# Interface edits in a nanobody against an ESX-1 secretion-associated protein

The starting design is a 123-residue nanobody (VHH) whose three binding loops, CDR1 to CDR3, sit against a helix and a neighbouring strand and loop of an ESX-1 secretion-associated protein from Mycobacteriaceae.

Target sequence: MAVDSGAMLSGMAAAYVAGSAAVQAILDRNGALANKIGGAVRDVESLRCSVASPDEDVIATVDGLQRVAALYLEPGVMSRCGADRLAELVTETVLAAGEVAAERVRGIRAGYFLPESAPVQSE

Starting design: ELQLVESGGGLVQAGGSLTVSCAASGFTFSYRILGWSRQAPGKERELVAMISTRGDTKYADTVEGRFTISRDNAKNTLYLQMNSLKPEDTAMYYCVAAYSNELVDDPDDIDYWGQGTQVTVSG

Predicted complex (target, then binder):
């Protein structure tokens, strides 16, 4: 429906198109943000980090929320270690896996949200 | 989070000696392979020395016999003793860390880099 042909339509059309274009830009930006958030959450939840103790007697696996997903004990470790020492070793290994997972989660977040503020040198 | 802070850099005359050190914070120091990388102005980064969780070492050909890497897991500290320094050893020296069962020799395989300490060899 054309109310006015020249200046009125151009002014209304420009303001309406600009408002419609501005609204569309906001919708597109929000959709892109929602996709980034969804991607980051999926990547974090699917993350698995496995870390071995230095003697390789214990391997702990954690997810991106640092929950323990698996624990491996080398056969014979219970004969070599007292219960208190084994508990310390397991705890240390789980904490180390958690620290690695936290590092990787920070990388996931940066990859989705901060590409301009964190220049990455890749080779 | 894991932090690596280098110190001990400075100006030294050719033929001289210098020790740089890296103080690390975090639970994972003893769980990581550690090393030193350097970058001279206008040059690519070069891994000069690596040390495994078990103490096995590897050196770049350009520094072997002159540099000695060591780690003190009780103090969360990594060292590089540099002897018989040459002007071509002038570079920014970075403490580096990675999780791996095997020593790495490619800077692209490093997970974490410190801020660096400048070593300048004159003469």
């Amino acid at each position: 429906m054309a109310v006015d042909s020249g200046a009125m339509l151009s002014g209304m059309a420009a303001a309406y198109v600009a408002g419609s274009a501005a609204v569309q830009a906001i919708l597109d930006r929000n959709g892109a943000l929602a996709n980034k958030i969804g991607g980051a959450v999926r990547d974090v939840e699917s993350l698995r980090c496995s870390v071995a103790s230095p003697d390789e007697d214990v391997i702990a696996t954690v997810d991106g929320l640092q929950r323990v997903a698996a624990l491996y004990l080398e056969p014979g470790v219970m004969s070599r270690c007292g219960a208190d020492r084994l508990a310390e070793l397991v705890t240390e290994t789980v904490l180390a896996a958690g620290e690695v997972a936290a590092e990787r989660v920070r990388g996931i977040r940066a990859g989705y949200f901060l590409p301009e503020s964190a220049p990455v040198q890749s080779e | 989070e894991l932090q690596l802070v280098e110190s001990g850099g400075g100006l030294v005359q050719a033929g001289g000696s210098l020790t740089v050190s890296c103080a690390a914070s975090g639970f994972t120091f003893s769980y990581r392979i550690l090393g030193w990388s350097r970058q001279a102005p206008g040059k690519e980064r070069e891994l000069v020395a690596m040390i495994s969780t078990r103490g096995d070492t590897k050196y770049a050909d350009t520094v072997e016999g002159r540099f000695t890497i060591s780690r003190d897991n009780a103090k969360n500290t990594l060292y590089l003793q540099m002897n018989s320094l040459k002007p071509e050893d002038t570079a920014m020296y970075y403490c580096v860390a990675a999780y791996s069962n095997e020593l790495v020799d490619d800077p692209d395989d490093i997970d974490y880099w410190g801020q660096g300490t400048q070593v300048t060899v004159s003469g």

All structures and outcomes here are computed predictions, not laboratory measurements. Numbering is sequential along each chain rather than by an antibody scheme, and every edit is in the binder.

In CDR1, binder Y31 lies between the target's V51–P54 segment and its helix residues E92, T93 and A96, hydrogen bonding to T93. Binder T28 rests on target A96 and E99 and hydrogen bonds to the latter, while binder R32 forms a salt bridge with target E103. In CDR2, R54 pairs with target E56. In CDR3, Y99 leans on target V51 and hydrogen bonds to the backbone of target A52.

## 1. Candidate F27K/Y99I

F27K replaces a CDR1 phenylalanine that grazes target L95 and E99, and Y99I replaces the CDR3 tyrosine at target V51 and A52. Introduced into this binder, the pair is a predicted setback for binding. The variant cannot be placed on the target reliably, and neither edit can be blamed individually. The starting design remains the running best.

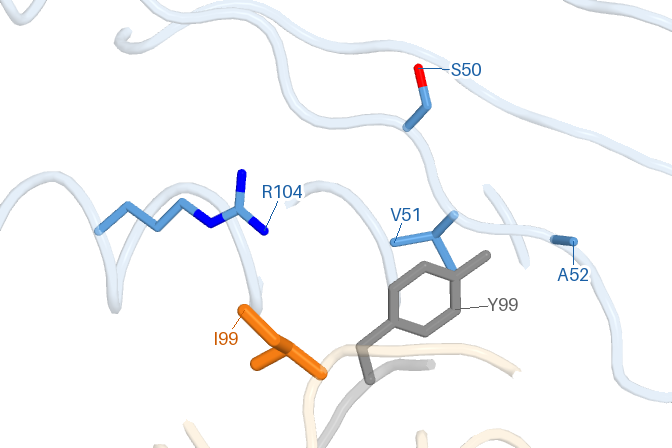
Binder Y99I near target S50, V51, A52 and R104, with the old side chain gray, the new one orange and target residues blue. Each close-up shows one of several predicted models, with close polar atoms joined by dashes; the text counts only contacts that most of the models share.

## 2. Candidate G26Q

G26Q adds a side chain to a CDR1 glycine that only brushes target E99. The resulting binder is predicted to be looser than the running best, and the edit is dropped. No dependable pose emerges. Glycine permits backbone angles that other residues resist, so glutamine may distort the start of the loop.

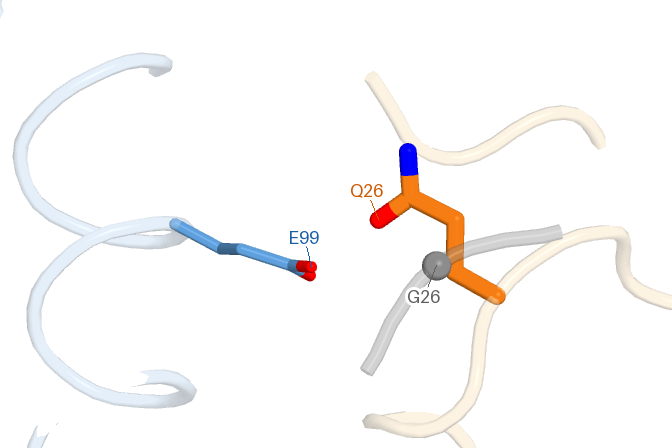
Binder G26Q beside target E99.

## 3. Candidate Y99A

Y99A removes the CDR3 side chain that meets target V51 and the backbone of target A52. Predicted binding under this edit is improved, and the variant becomes the running best.

The alanine only skims target S50, V100 and R104, but the pose shifts. Binder Y31 moves its hydrogen bonding from target T93 to E92, binder R32 settles on target V100, binder T53 reaches target P54, and binder T28 leaves target A96. The gain probably comes from this reseating, since alanine itself offers little contact.

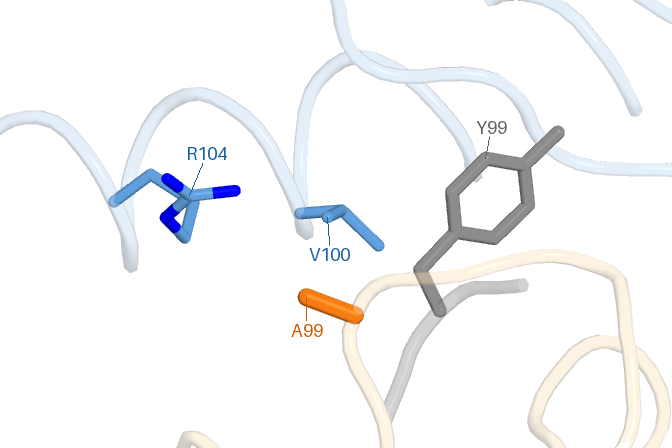
Binder Y99A near target V100 and R104.

## 4. Candidate A99E

A99E puts an acid where alanine lightly touches target S50, V100 and R104. After this edit, the predicted affinity is much lower, and alanine stays. The variant has no well-defined pose. Although target R104 could offer a salt bridge, a carboxylate may be poorly accommodated beside the target's nonpolar V100 and acidic E103.

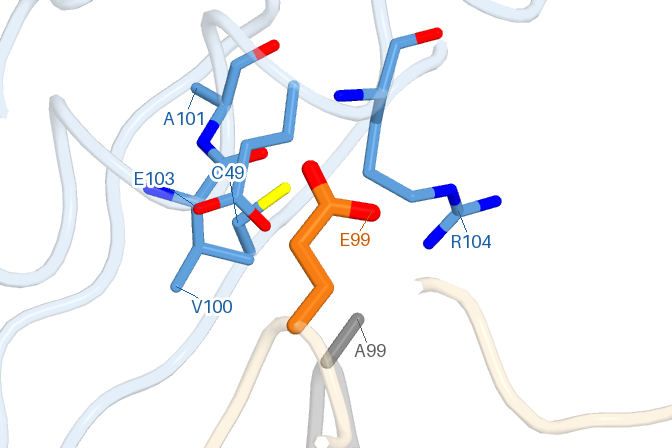
Binder A99E near target C49, V100, A101, E103 and R104.

## 5. Candidate T28N/R54Y

T28N alters the CDR1 threonine that hydrogen bonds to target E99 through both backbone and side chain. R54Y replaces the CDR2 arginine that lies along target D55 and forms a salt bridge with target E56. The variant is expected to bind far less avidly than the running best and is set aside. Its placement is uncertain. Each edit disturbs a partner of an acidic target residue, so either or both may be responsible.

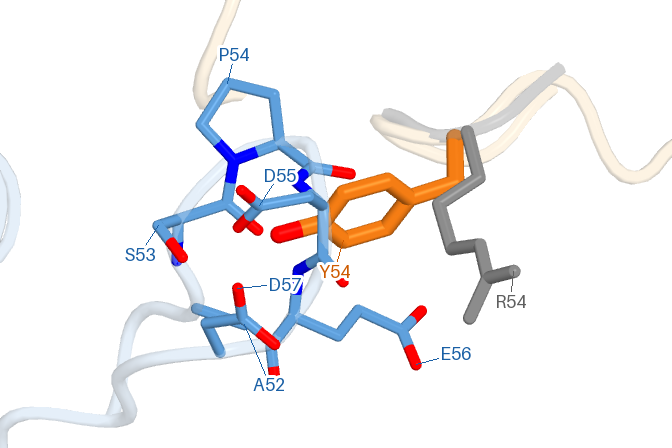
Binder R54Y beside the target segment from A52 to D57.

## 6. Candidate Y112N

Y112N changes a CDR3 tyrosine that has no steady contact with the target. In this binder, the edit is a predicted improvement for binding. The asparagine hydrogen bonds to target E103, which suggests that a short amide can meet this carboxylate where the bulky phenol does not. The running best is now Y99A/Y112N.

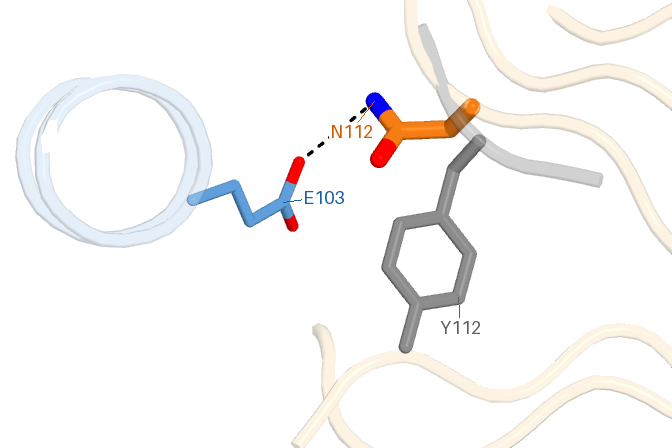
Binder Y112N beside target E103.

## 7. Candidate L34M

L34M exchanges a CDR1 leucine that does not engage the target. The resulting binder is predicted to be on par with the running best. Methionine also stays off the interface and probably fills a similar hydrophobic space. The edit is not carried forward.

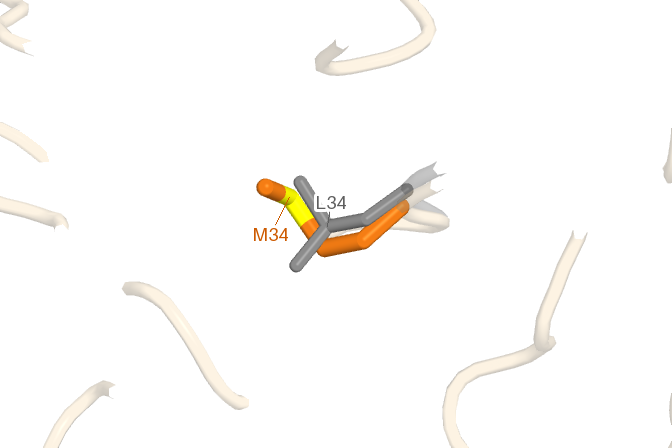
Binder L34M, with no target residue close enough to be drawn.

## 8. Candidate I33S

I33S puts a small polar residue in place of a CDR1 isoleucine that lacks any lasting target contact. Predicted binding under this edit is preserved, and the running best is unchanged.

Serine makes no steady contact either, but other residues adjust. Binder Y31 gains packing with target A52 and a hydrogen bond to target T93, and binder N101 trades contact with target V51 for a hydrogen bond to target E56. Binder R32 leaves target V100, and binder T53 loses a hydrogen bond to the backbone of target P54. These changes appear to cancel.

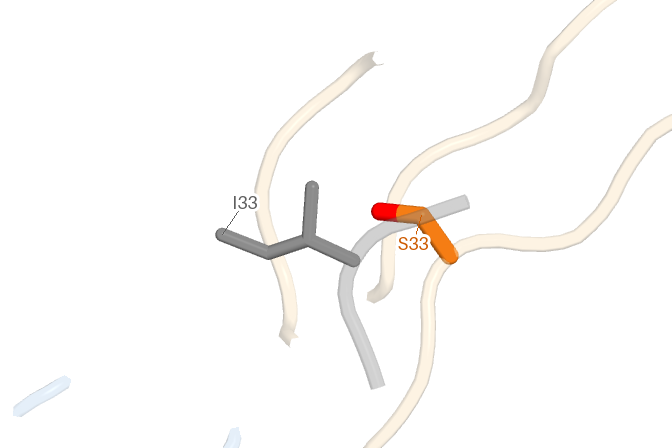
Binder I33S, with no target residue near enough to show.

## 9. Candidate Y31I

Y31I replaces the CDR1 tyrosine that contacts target V51, S53, P54, E92, T93 and A96 and hydrogen bonds to E92. After this edit, the computed affinity is far lower, so tyrosine is retained. No reliable complex is obtained. Isoleucine is shorter, branched and without a hydroxyl, and probably cannot bridge the target's loop and helix.

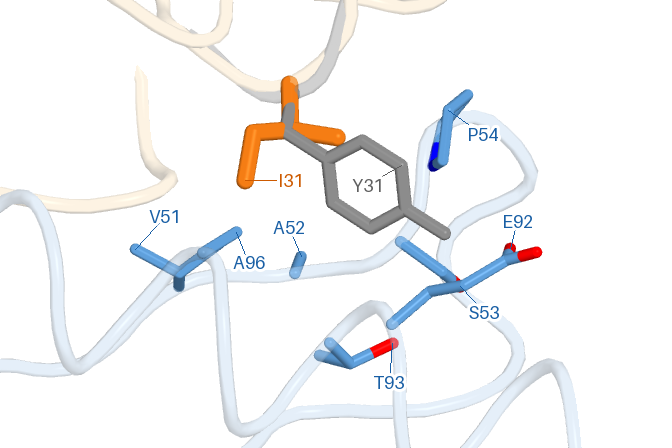
Binder Y31I between target V51–P54 and target E92, T93 and A96.

## 10. Candidate D111Q

D111Q neutralizes a CDR3 aspartate that forms a salt bridge with target R104. The variant is expected to bind about as well as the running best and is not adopted. Glutamine only grazes the arginine, so the salt bridge seems to add little, as is common for ion pairs that compete with water.

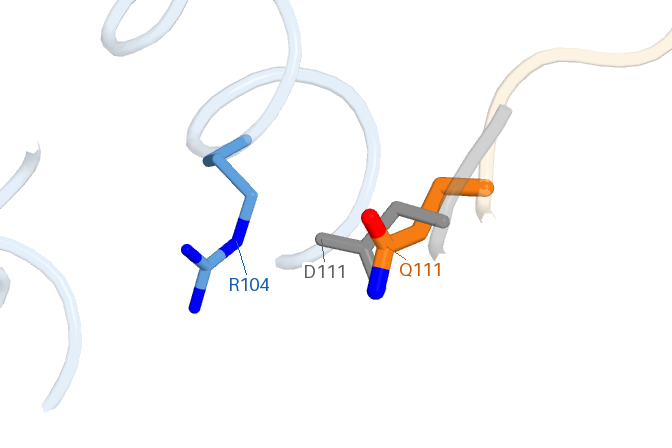
Binder D111Q beside target R104.

## 11. Candidate I33S/A99Y

I33S again changes the noncontacting CDR1 isoleucine, while A99Y restores tyrosine where alanine skims target S50, V100 and R104. Introduced together, the edits are a predicted improvement for binding, and both join Y112N in the running best.

Binder Y99 now lies against target V100 and R104, rather than against the strand as in the starting design. As with I33S alone, binder Y31 adds contact with target A52 and a hydrogen bond to target T93, binder N101 moves from target V51 to E56, and binder R32 leaves target V100. Binder R54 also stops packing against target E56.

Because I33S alone is neutral, the ring's new packing plausibly supplies the gain, although it may depend on the serine. Removing this tyrosine helps in candidate 3, so its value appears to depend on the pose and surrounding sequence.

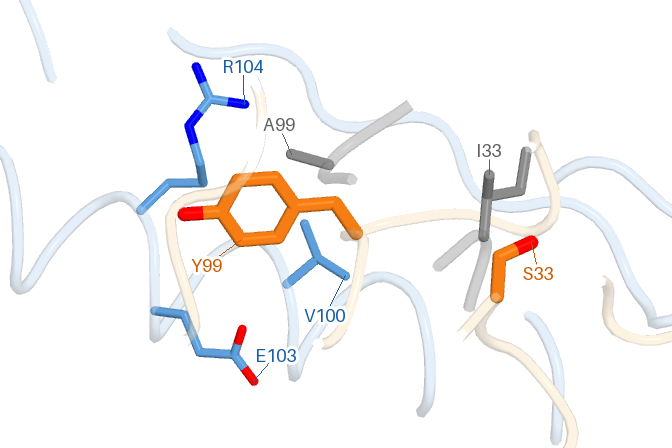
Binder A99Y and I33S, shown with target V100, E103 and R104.

## 12. Candidate N101Q

N101Q lengthens the CDR3 amide that hydrogen bonds to target E56. The resulting binder is predicted to be looser than the running best, and asparagine stays. Glutamine instead contacts target V51 and A52 and hydrogen bonds to the latter's backbone. The pose shifts, bringing binder Y99 onto target E103 and taking binder T53 off target P54. The new contacts apparently do not repay those lost.

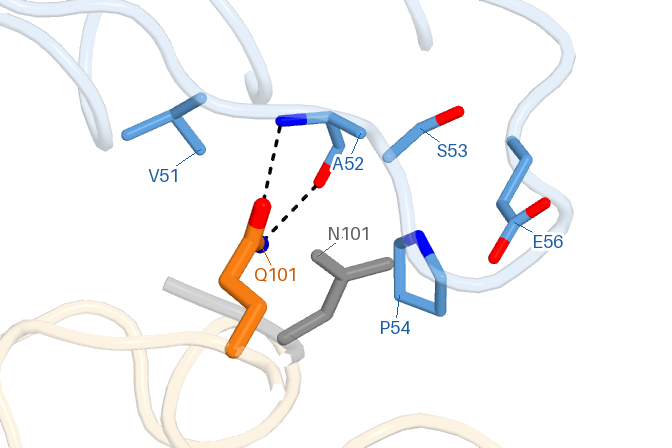
Binder N101Q near target V51–P54 and E56.

## 13. Candidate N101L

N101L swaps the same asparagine, the partner of target E56, for a nonpolar residue of similar size. Predicted binding under this edit is severely impaired, and it is discarded. Leucine rests on target A52, and binder R32 regains target V100, but the hydrogen bond is gone. A purely hydrophobic group probably suits the neighbourhood of the carboxylate poorly.

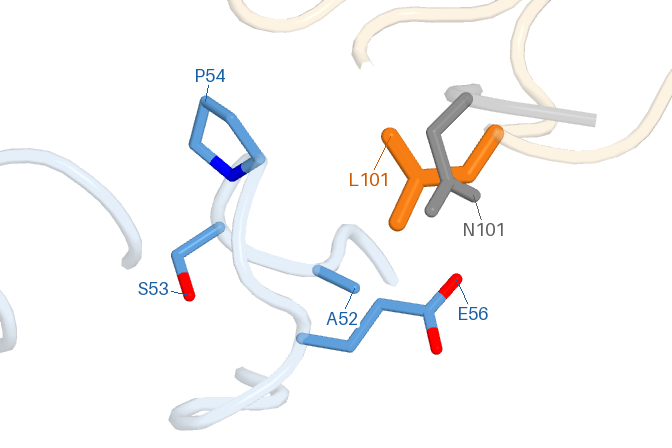
Binder N101L near target A52, S53, P54 and E56.

## 14. Candidate N101T

N101T substitutes a short hydroxyl side chain for the amide that bonds to target E56. After this edit, the modelled affinity is lower, and the running best stands. Threonine touches target A52 without bonding to the glutamate. All three replacements lose that bond, which suggests that this position needs asparagine's particular reach as well as its polarity.

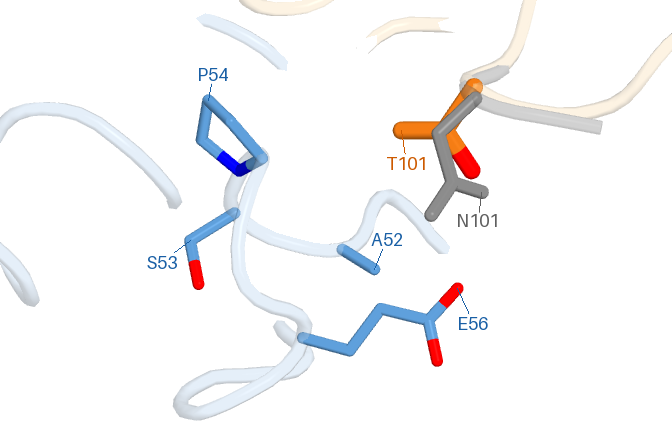
Binder N101T near target A52, S53, P54 and E56.

## 15. Candidate T53W

T53W enlarges the CDR2 threonine that sits against target P54. The variant is expected to bind much less avidly than the running best and is not kept. With no trustworthy pose, the cause is uncertain, but an indole may be too large to fit so close to the target loop.

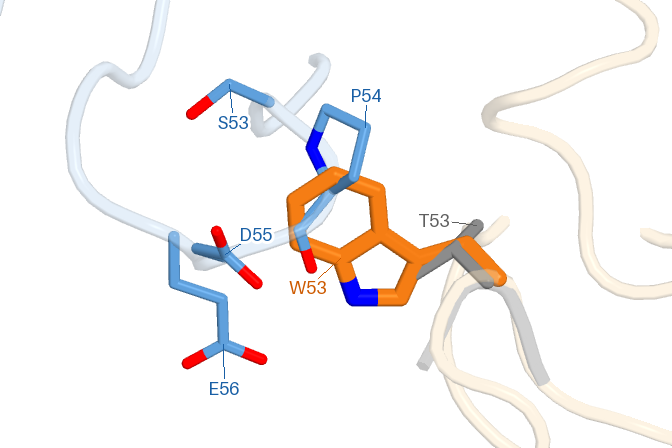
Binder T53W beside target S53, P54, D55 and E56.

## 16. Candidate Y31S

Y31S shortens the tyrosine that spans target V51–P54, E92, T93 and A96 and now hydrogen bonds to both E92 and T93. Introduced into this binder, the edit is a large predicted setback for binding and is rejected. The variant finds no clear position on the target. Serine keeps a hydroxyl, but presumably can neither fill the ring's space nor reach the same partners.

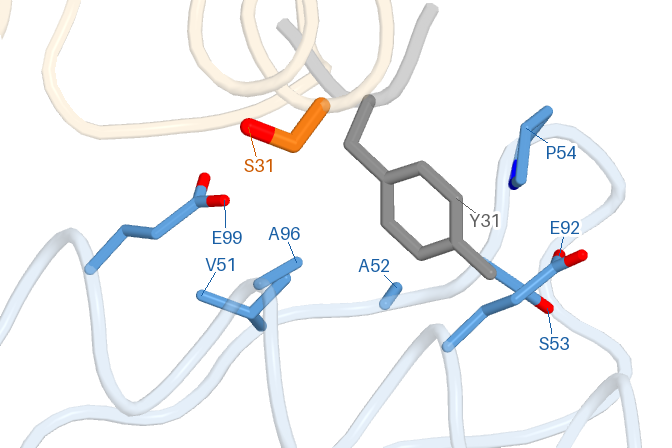
Binder Y31S near target V51–P54, E92, A96 and E99.

## 17. Candidate Y31F/R54Y

Y31F removes the hydroxyl from the tyrosine that bonds to target E92 and T93. R54Y replaces an arginine that now only brushes target P54 and D55. The resulting binder is predicted to be far looser than the running best, and neither edit is kept. Its pose is unresolved. Losing the hydroxyl is a plausible cause, but R54Y also appears in the unfavorable candidate 5, and neither edit is tested alone.

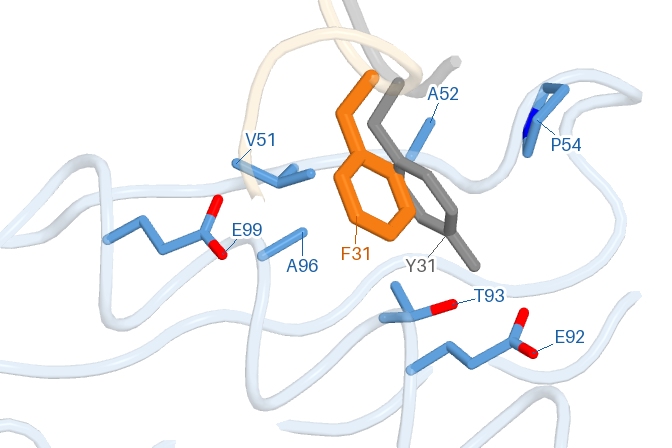
Binder Y31F near target V51, A52, P54, E92, T93, A96 and E99.

## 18. Candidate T53E/Y99D

T53E and Y99D put acids in place of the threonine on target P54 and the tyrosine on target V100 and R104. After these edits, the predicted affinity is much lower, and the running best is retained. No convincing pose is found. Repulsion from target D55, E56 or E103 and the loss of ring packing could all contribute, and the two edits' effects cannot be separated.

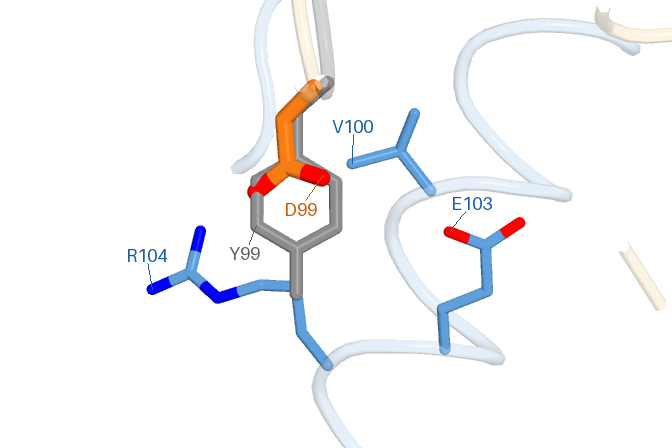
Binder Y99D near target V100, E103 and R104.

## The overall best design and the target's preferences

Candidate 11 is the overall best, with a confidently modelled interface and far better predicted binding than the starting design. Because binder position 99 returns to tyrosine, its net edits are I33S/Y112N.

Final design: ELQLVESGGGLVQAGGSLTVSCAASGFTFSYRSLGWSRQAPGKERELVAMISTRGDTKYADTVEGRFTISRDNAKNTLYLQMNSLKPEDTAMYYCVAAYSNELVDDPDDIDNWGQGTQVTVSG

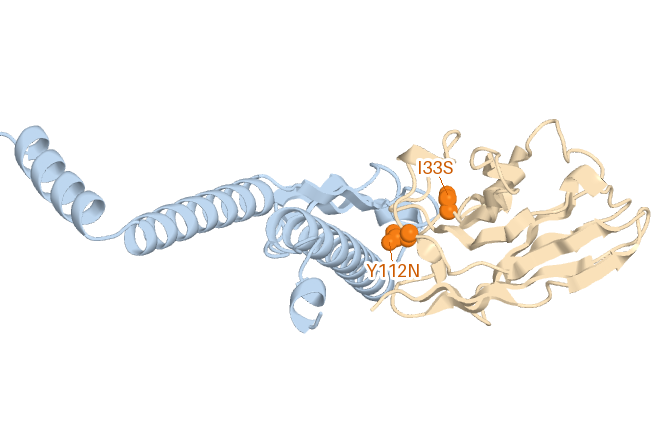
The whole final complex, with the target pale blue, the binder pale orange and the side chains that differ from the start as orange spheres.

The predictions favor a tyrosine at binder position 31, bridging the target's V51–P54 segment and helix while hydrogen bonding to target E92 and T93. Along that helix, the favored design meets acids with donors and positive charge: binder T28 at target E99 and binder R32 at target E103. In the framework, binder L2 also rests on target E103, and binder E1 pairs with target R106. Asparagine is preferred to tyrosine at binder position 112, although its hydrogen bond to target E103 is not among the final model's main contacts.

At the target loop, the predictions favor a compact threonine at binder position 53 against target P54, and an asparagine at binder position 101 to reach target E56. Tyrosine at binder position 99 is favored alongside binder S33 and N112, where it can lie on target V100 and R104.

The predictions disfavor small or aliphatic replacements for binder Y31, great bulk at binder position 53, an acid at 99 and glutamine in place of glycine at 26. They also disfavor trading the hydrogen bond of binder N101 for extra packing, especially with a nonpolar side chain.